Mutating a minibinder against a putative nucleotidyltransferase

The binder covered a patch of strands, flanked by helices and loops, on a putative nucleotidyltransferase from Desulfosporosinus. This surface mixed aromatic and aliphatic side chains with charges of both signs, and the 88-residue binder faced it mainly with its second and third helices. All structures and outcomes here came from a prediction model, not from an assay.

Target sequence, possibly one domain of the protein: MHTPTTINIIVALLANKAKEIASDKLVKVILYGSYARGDYEEWSDIDVMVLVNGDDQTTKLFEQELWKYCNDLELNYDVVLSVIVKDYNHFQNWKNVLPFYANVQNEGVVVNA

Starting binder: MSLEEEALRRLREVEEEFGVESPSEERIYEILEHFVKVLVELKAYGASADDAESLYQQRKQRYGSVSEFARRLLEVVGEHLERLFAGQ

The two are predicted to dock like this:
């Protein structure tokens, strides 16, 4: 069982790595889902959306690189990370239309790198 | 039978076929079993097929070469995803 403080440390490490990978293309990192709401359970995934300035190919490349780092975090902390990288303009355009993105917007907690 | 129940049944069939006893493979089974349920929630919350596929590919990259057992579980999960998001 992980505390909110431990989860915040893990998410901060992930955000720092996202900045290393995406540099000036990183816009923000959002923690969402049960850990953002506070109703997580022992087996809950840590859900993170990483918003960058980039087309589909760029976001997929960043996503694949970030997933390699996630493997290390998962081994070291015994957690499950669910990480999606999306284009910031795409998210902004669809956040009031797509229920999934609306939920990320409404419950999400911005994590600074 | 719901798509979720069918996918869970198919995961159990793979587990029975392999007779898995290692702690790491049991853990992978639990993670993928939970992910079957997560995919249902993503569909219900209006996630795109592309976003659901990204999360599946994350698990595939992480577990797909660990063992034949893990690979077989991922096949079940991949088919579950396809059935859930059919028409997208």
């Amino acid at each position: 069982m992980h505390t909110p403080t431990t989860i915040n440390i893990i998410v901060a490490l992930l955000a720092n790595k996202a900045k290393e990978i995406a540099s000036d293309k990183l816009v923000k990192v959002i923690l969402y889902g049960s850990y953002a709401r506070g109703d997580y359970e022992e087996w809950s995934d840590i859900d993170v959306m990483v918003l960058v300035n980039g087309d589909d190919q760029t976001t997929k490349l960043f996503e694949q690189e970030l997933w390699k780092y996630c493997n290390d975090l998962e081994l070291n902390y015994d957690v499950v990370l669910s990480v999606i990288v999306k284009d910031y303009n795409h998210f902004q355009n669809w956040k009031n239309v797509l229920p999934f993105y609306a939920n990320v917007q409404n419950e999400g907690v911005v994590v600074n790198a | 039978m719901s798509l979720e129940e069918e996918a869970l049944r198919r995961l159990r069939e793979v587990e029975e076929e392999f007779g898995v006893e290692s702690p790491s493979e049991e853990r992978i089974y639990e993670i993928l079993e939970h992910f079957v349920k997560v995919l249902v929630e993503l569909k219900a919350y209006g996630a795109s097929a592309d976003d659901a596929e990204s999360l599946y590919q994350q698990r595939k990259q992480r577990y797909g070469s660990v063992s034949e057992f893990a690979r077989r579980l991922l096949e079940v999960v991949g088919e579950h995803l396809e059935r859930l998001f059919a028409g997208q």

Each candidate carried one mutation in the binder and was compared with its parent, the best design up to that point.

Candidate 1. For Y45R, we would expect binding to be far weaker than the parent's. Y45, in helix 2, made a backbone-to-backbone hydrogen bond with target F100. Arginine kept that bond, which needs no particular side chain, but brought a positive charge close to target R37. Repulsion and the loss of the aromatic ring may both have contributed.

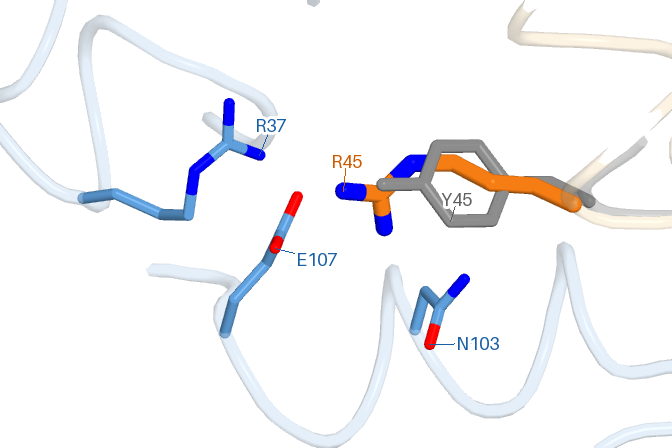
Y45R near target R37, N103 and E107, with the old side chain gray, the new one orange and target residues blue. Each close-up shows one of several predicted models, with close polar atoms joined by dashes; the description keeps to bonds found in a majority of the models.

Candidate 2. Y63N was predicted to lose much of the parent's affinity. Y63, in helix 3, only grazed target E74, and asparagine found no stable partner. Elsewhere, binder H34 and Y45 gained packing on target W43 and F100, while binder R27 and D51 lost theirs on the same two residues. So faint an original contact hardly explained the result; the ring may have supported the binder's own structure.

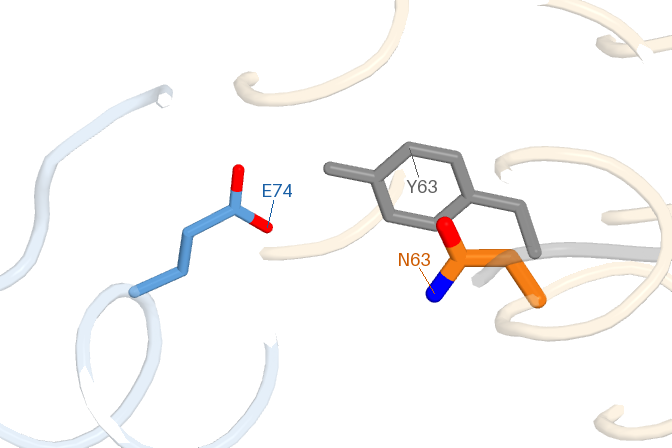
Y63N beside target E74.

Candidate 3. On this prediction, R59Q would make binding much weaker. R59, in helix 3, formed a salt bridge with target D45 and a hydrogen bond to target S82. With glutamine, the model could not place the binder reliably. Glutamine can donate hydrogen bonds but is shorter and neutral, suggesting that the site needed arginine's reach, its charge or both.

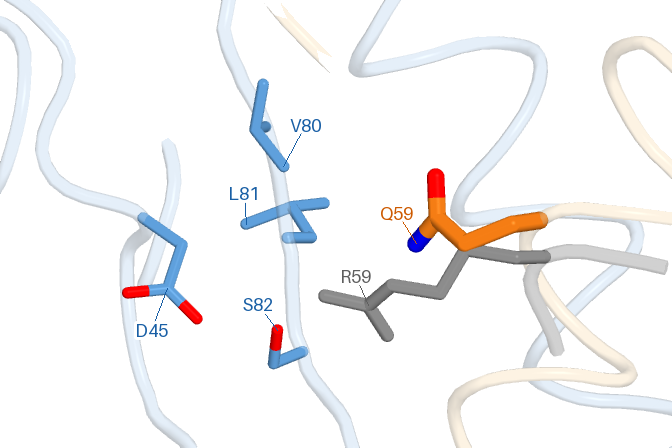
R59Q with target D45, V80, L81 and S82.

Candidate 4. In the model, D50K appeared to leave the binder much worse at binding. D50, in helix 3, formed a salt bridge with target K86, whereas lysine only brushed target D56. Binder Y45 and S54 gained contacts, but binder D51 lost its hold on target F100 and Y101, and binder Q58 lost its hydrogen bond to target L81. Reversing the charge probably removed a useful attraction and unsettled the neighboring contacts.

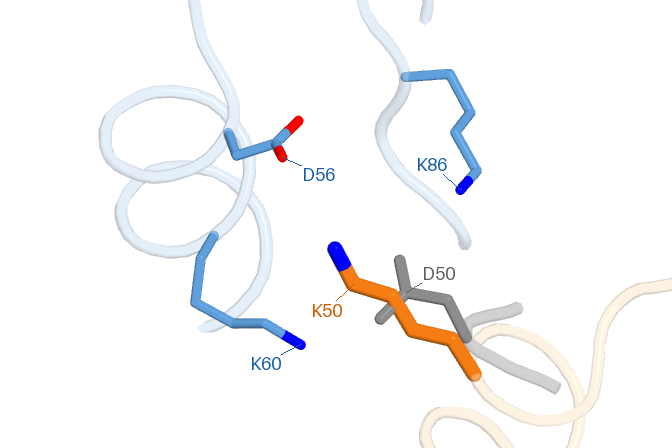
D50K among target D56, K60 and K86.

Candidate 5. Y45F was a probable impairment to binding. Phenylalanine kept the backbone hydrogen bond with target F100 and added packing against that residue, while binder R62 lost its packing on target N71. The mutation removed only a hydroxyl, which had no evident partner in the parent, so the local contacts did not explain the decline.

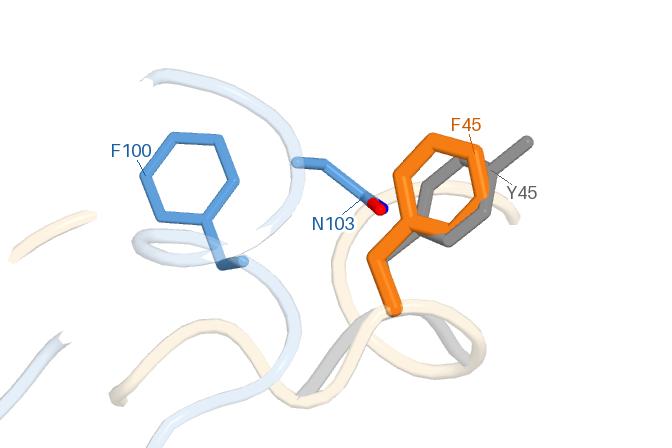
Y45F beside target F100 and N103.

Candidate 6. The predicted change in binding for S54R was a large decrease. S54, in helix 3, made a hydrogen bond to target K60. Arginine reached target E63 for a salt bridge and bonded to the backbone of target V85, but also lay close to the positive charges of target K60 and K86. Helix 2 gained contacts with target W43 and D78, while binder D51 lost target F100 and Y101, and binder Q57 came off target W67. A bulky cation between two lysines apparently cost more than its new bonds repaid.

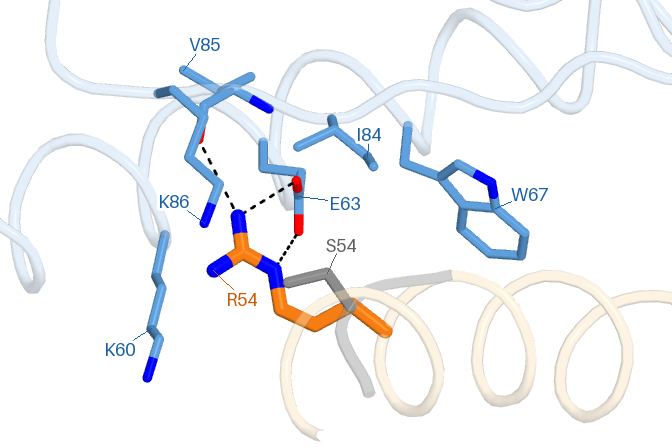
S54R with target K60, E63, V85 and K86.

Candidate 7. With Q58V, we would expect far weaker binding than with the parent. Q58, in helix 3, packed on target W67 and made hydrogen bonds to the backbone of target L81 and V83, in a strand. The valine candidate had no dependable docked arrangement. Valine is short, cannot make those side-chain bonds and is less suited to a helix, and any of these could have mattered.

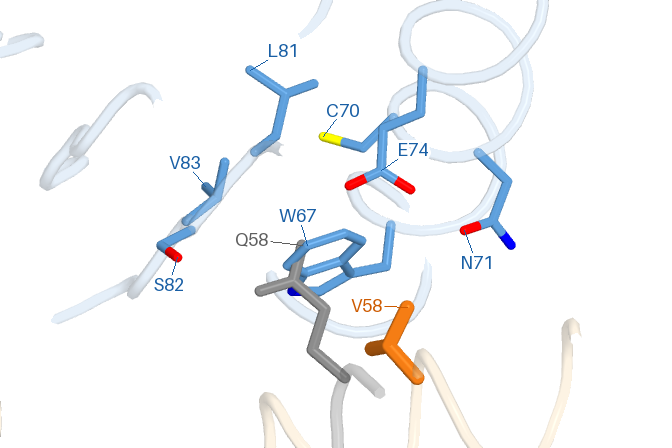
Q58V with target W67, L81 and V83.

Candidate 8. Q58L was also predicted to lose a great deal of affinity. Leucine, which suits a helix and is closer to glutamine in size, retained the packing on target W67. The bonds to target L81 and V83 disappeared, as did the one from binder D51 to target Y101. Together with the valine result, this pointed to the glutamine amide, which can both donate and accept hydrogen bonds along an exposed strand edge.

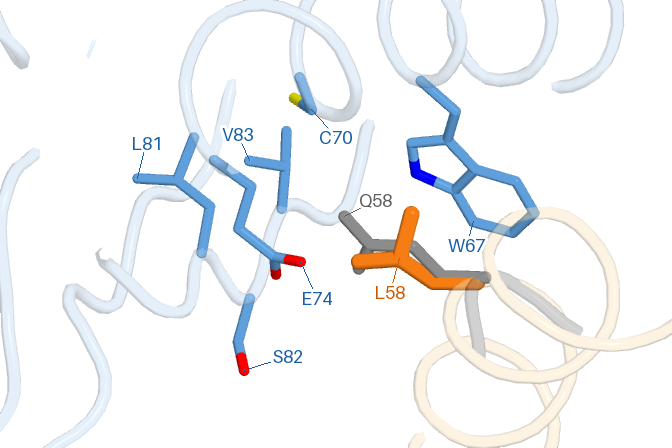
Q58L with target W67, L81 and V83.

Candidate 9. By this prediction, R59M would weaken binding greatly. Methionine is long and flexible but cannot replace arginine's salt bridge to target D45, and it is a poor hydrogen-bond partner for target S82. Again, the binder's placement was uncertain. Since neither a polar nor a nonpolar neutral side chain served, the charged end of arginine was probably important.

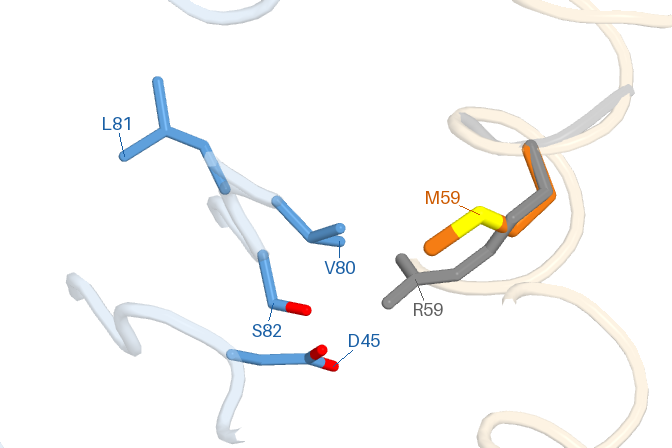
R59M laid onto the parent's pose, near target D45 and S82.

Candidate 10. D50R appeared to make the modelled binder much worse at holding its target. Arginine gave up the salt bridge with target K86, packed on target D56 and formed a new salt bridge there. It also approached the like charge of target K60, and binder D51 lost its hydrogen bond to target Y101. Both positive replacements at position 50 thus fared poorly, consistent with nearby target lysines favoring an acid.

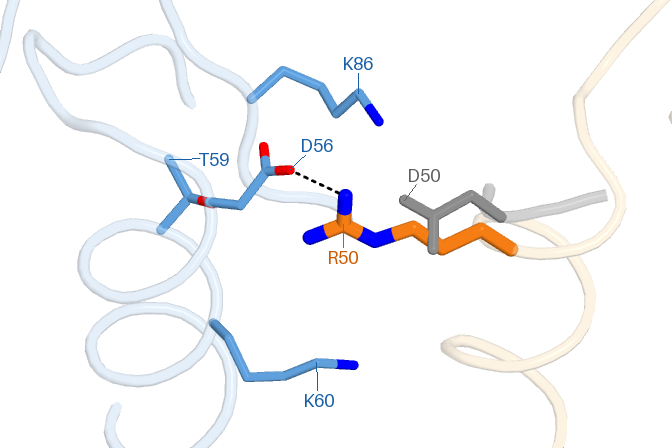
D50R among target D56, K60 and K86.

Candidate 11. I31L probably impaired binding, according to the model. I31, in helix 2, packed on target V80, and leucine did the same, so the contacts offered no clear explanation. The two side chains have the same atoms but branch at different points, and isoleucine may simply have fitted the valine more closely.

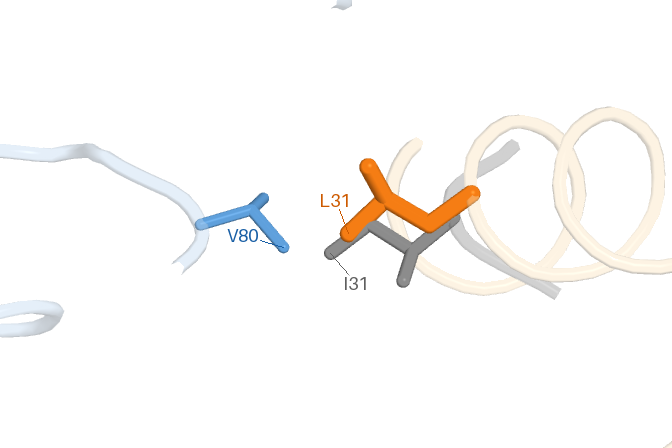
I31L against target V80.

Candidate 12. For R27S, the computed effect on binding was a large decrease. R27, in helix 2, packed on target W43, while serine kept no lasting contact with the target. Arginine can lay its long chain and flat, charged end against an aromatic ring. Serine was probably too short to bridge the gap.

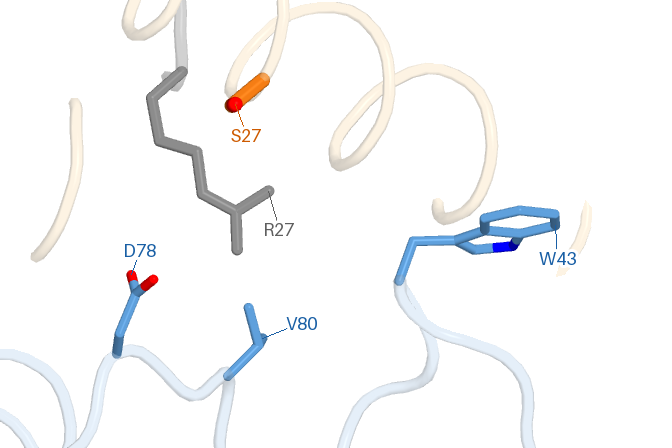
R27S near target W43, D78 and V80.

Candidate 13. For D51E, we would expect binding to be stronger than the parent's. D51, in helix 3, formed a salt bridge with target K86, packed on target F100 and Y101, and made a hydrogen bond to Y101. Glutamate kept the salt bridge and the F100 contact, let go of Y101, and added packing on target I84 and K86. Binder Y45 traded its backbone bond with target F100 for one with target N103 and gained packing on target Y32 and F100, while binder R27 and L42 lost packing on target W43 and F100, respectively. The extra methylene may have allowed a better overall seating while preserving the charge. This candidate became the parent.

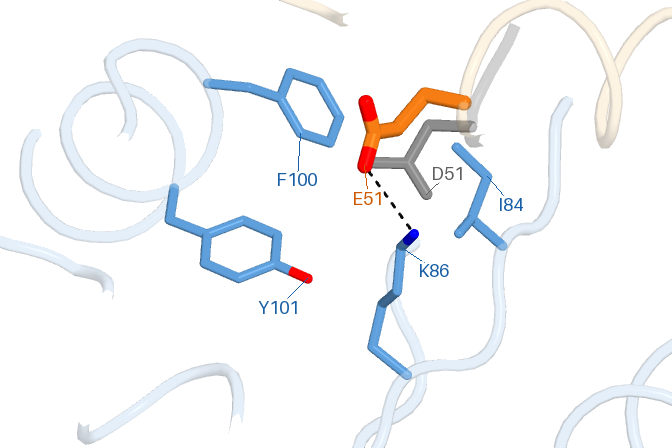
D51E with target I84, K86, F100 and Y101.

Candidate 14. H34N was predicted to gain affinity over the new parent. H34, in helix 2, packed on target W43, and asparagine kept that contact. A smaller amide may have sat more comfortably against the tryptophan, although the unchanged contacts left the reason open. The parent now carried both D51E and H34N.

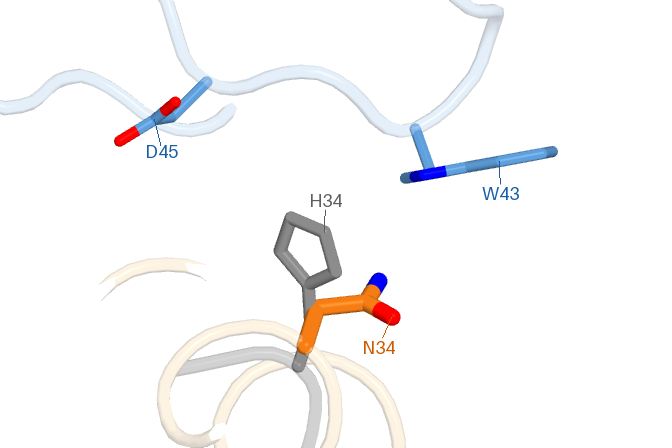
H34N beside target W43 and D45.

Candidate 15. On this prediction, R27H would make binding weaker. In the current parent, R27 formed a salt bridge with target D78, which histidine scarcely reached. Histidine is shorter than arginine and mostly uncharged at neutral pH. As with serine earlier, losing length and charge at this position seemed to carry a cost.

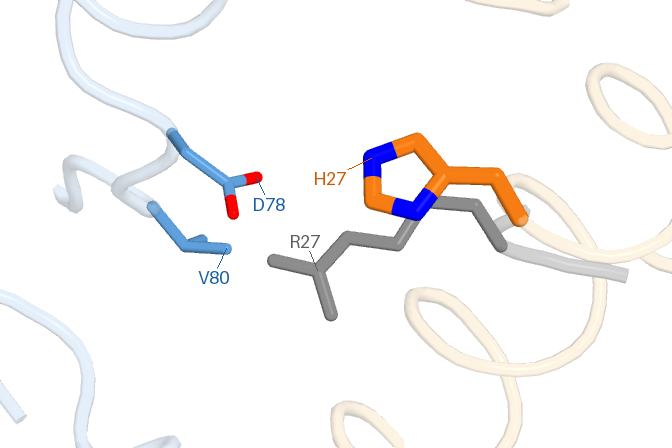
R27H near target D78 and V80.

Candidate 16. In the model, R62A left the binder far worse at binding. R62, in helix 3, packed on target N71 and E74 and formed a salt bridge with E74. Alanine retained only the N71 contact. Binder E41 gained packing on target W43 and binder Y63 bonded to target E74, but binder I31 left target V80 and binder R59 lost its salt bridge with target D45. Removing one arginine thus cost two ion pairs, a plausible cause of the drop.

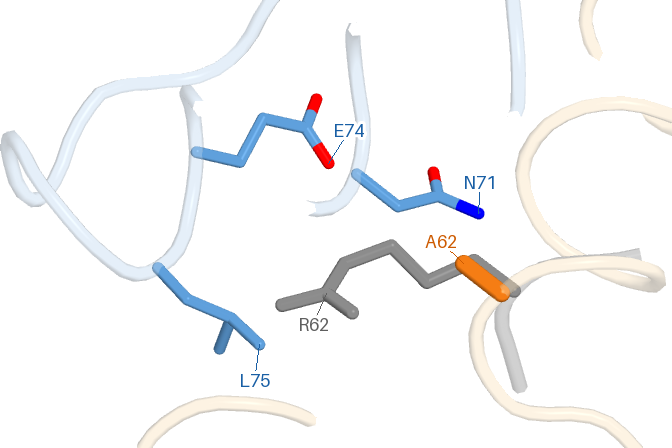
R62A with target N71, E74 and L75.

Candidate 17. L42I was a probable and large impairment to binding. L42, in helix 2, only skimmed target F100 in this parent, and isoleucine had no persistent target contact. Farther away, binder Q58 lost its hydrogen bond to target L81, and binder Q61 lost its packing on target W67. Branching next to the backbone may have disturbed how the helices sat together, since the faint direct contact explained little.

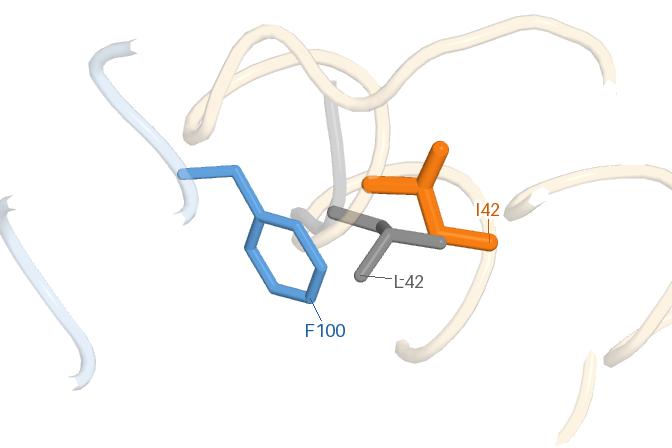
L42I near target F100.

The best design overall was candidate 14, which combined D51E with H34N. It was predicted to bind far better than the starting design, and its interface was modelled with confidence.

Final binder: MSLEEEALRRLREVEEEFGVESPSEERIYEILENFVKVLVELKAYGASADEAESLYQQRKQRYGSVSEFARRLLEVVGEHLERLFAGQ

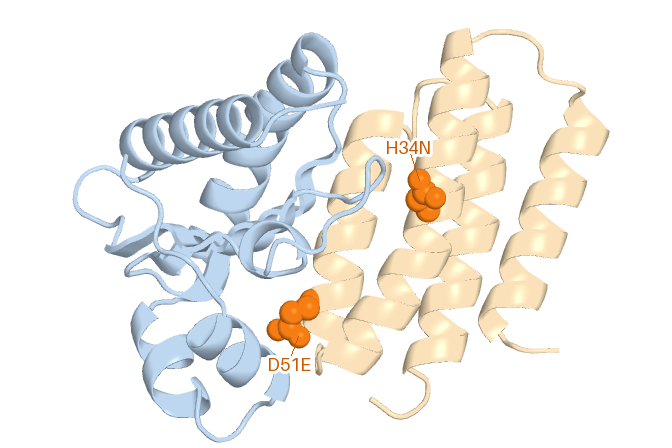
The final complex, with the target pale blue, the binder pale orange and the side chains changed by H34N and D51E as orange spheres.

On helix 3, the predictions favored a precise set of polar side chains: glutamine at 58 to bond with the backbone of target L81 and V83, and arginines at 59 and 62 to pair with target D45 and E74. Near target K60 and K86, they favored aspartate at 50, glutamate at 51 and a small serine at 54. Binder A47, L55, Q57 and Q61 added packing on target F100, I84 and W67, but were never varied.

On helix 2, the predictions favored arginine at 27 to reach target D78, isoleucine at 31 against target V80, and asparagine at 34 against target W43. Tyrosine was preferred at 45, where it finally packed among target Y32, F100, N103 and E107 and made hydrogen bonds to the last two. Binder L42 and Y63 were also worth keeping despite their slight direct contact.

The predictions argued against placing positive charge near target R37, K60 or K86, against shortening or neutralizing the arginines at 27, 59 and 62, and against replacing the amide at 58 with a hydrocarbon. Even the conservative swaps I31L, L42I and Y45F lowered predicted binding, so similar chemistry alone was no assurance of a good fit to this surface.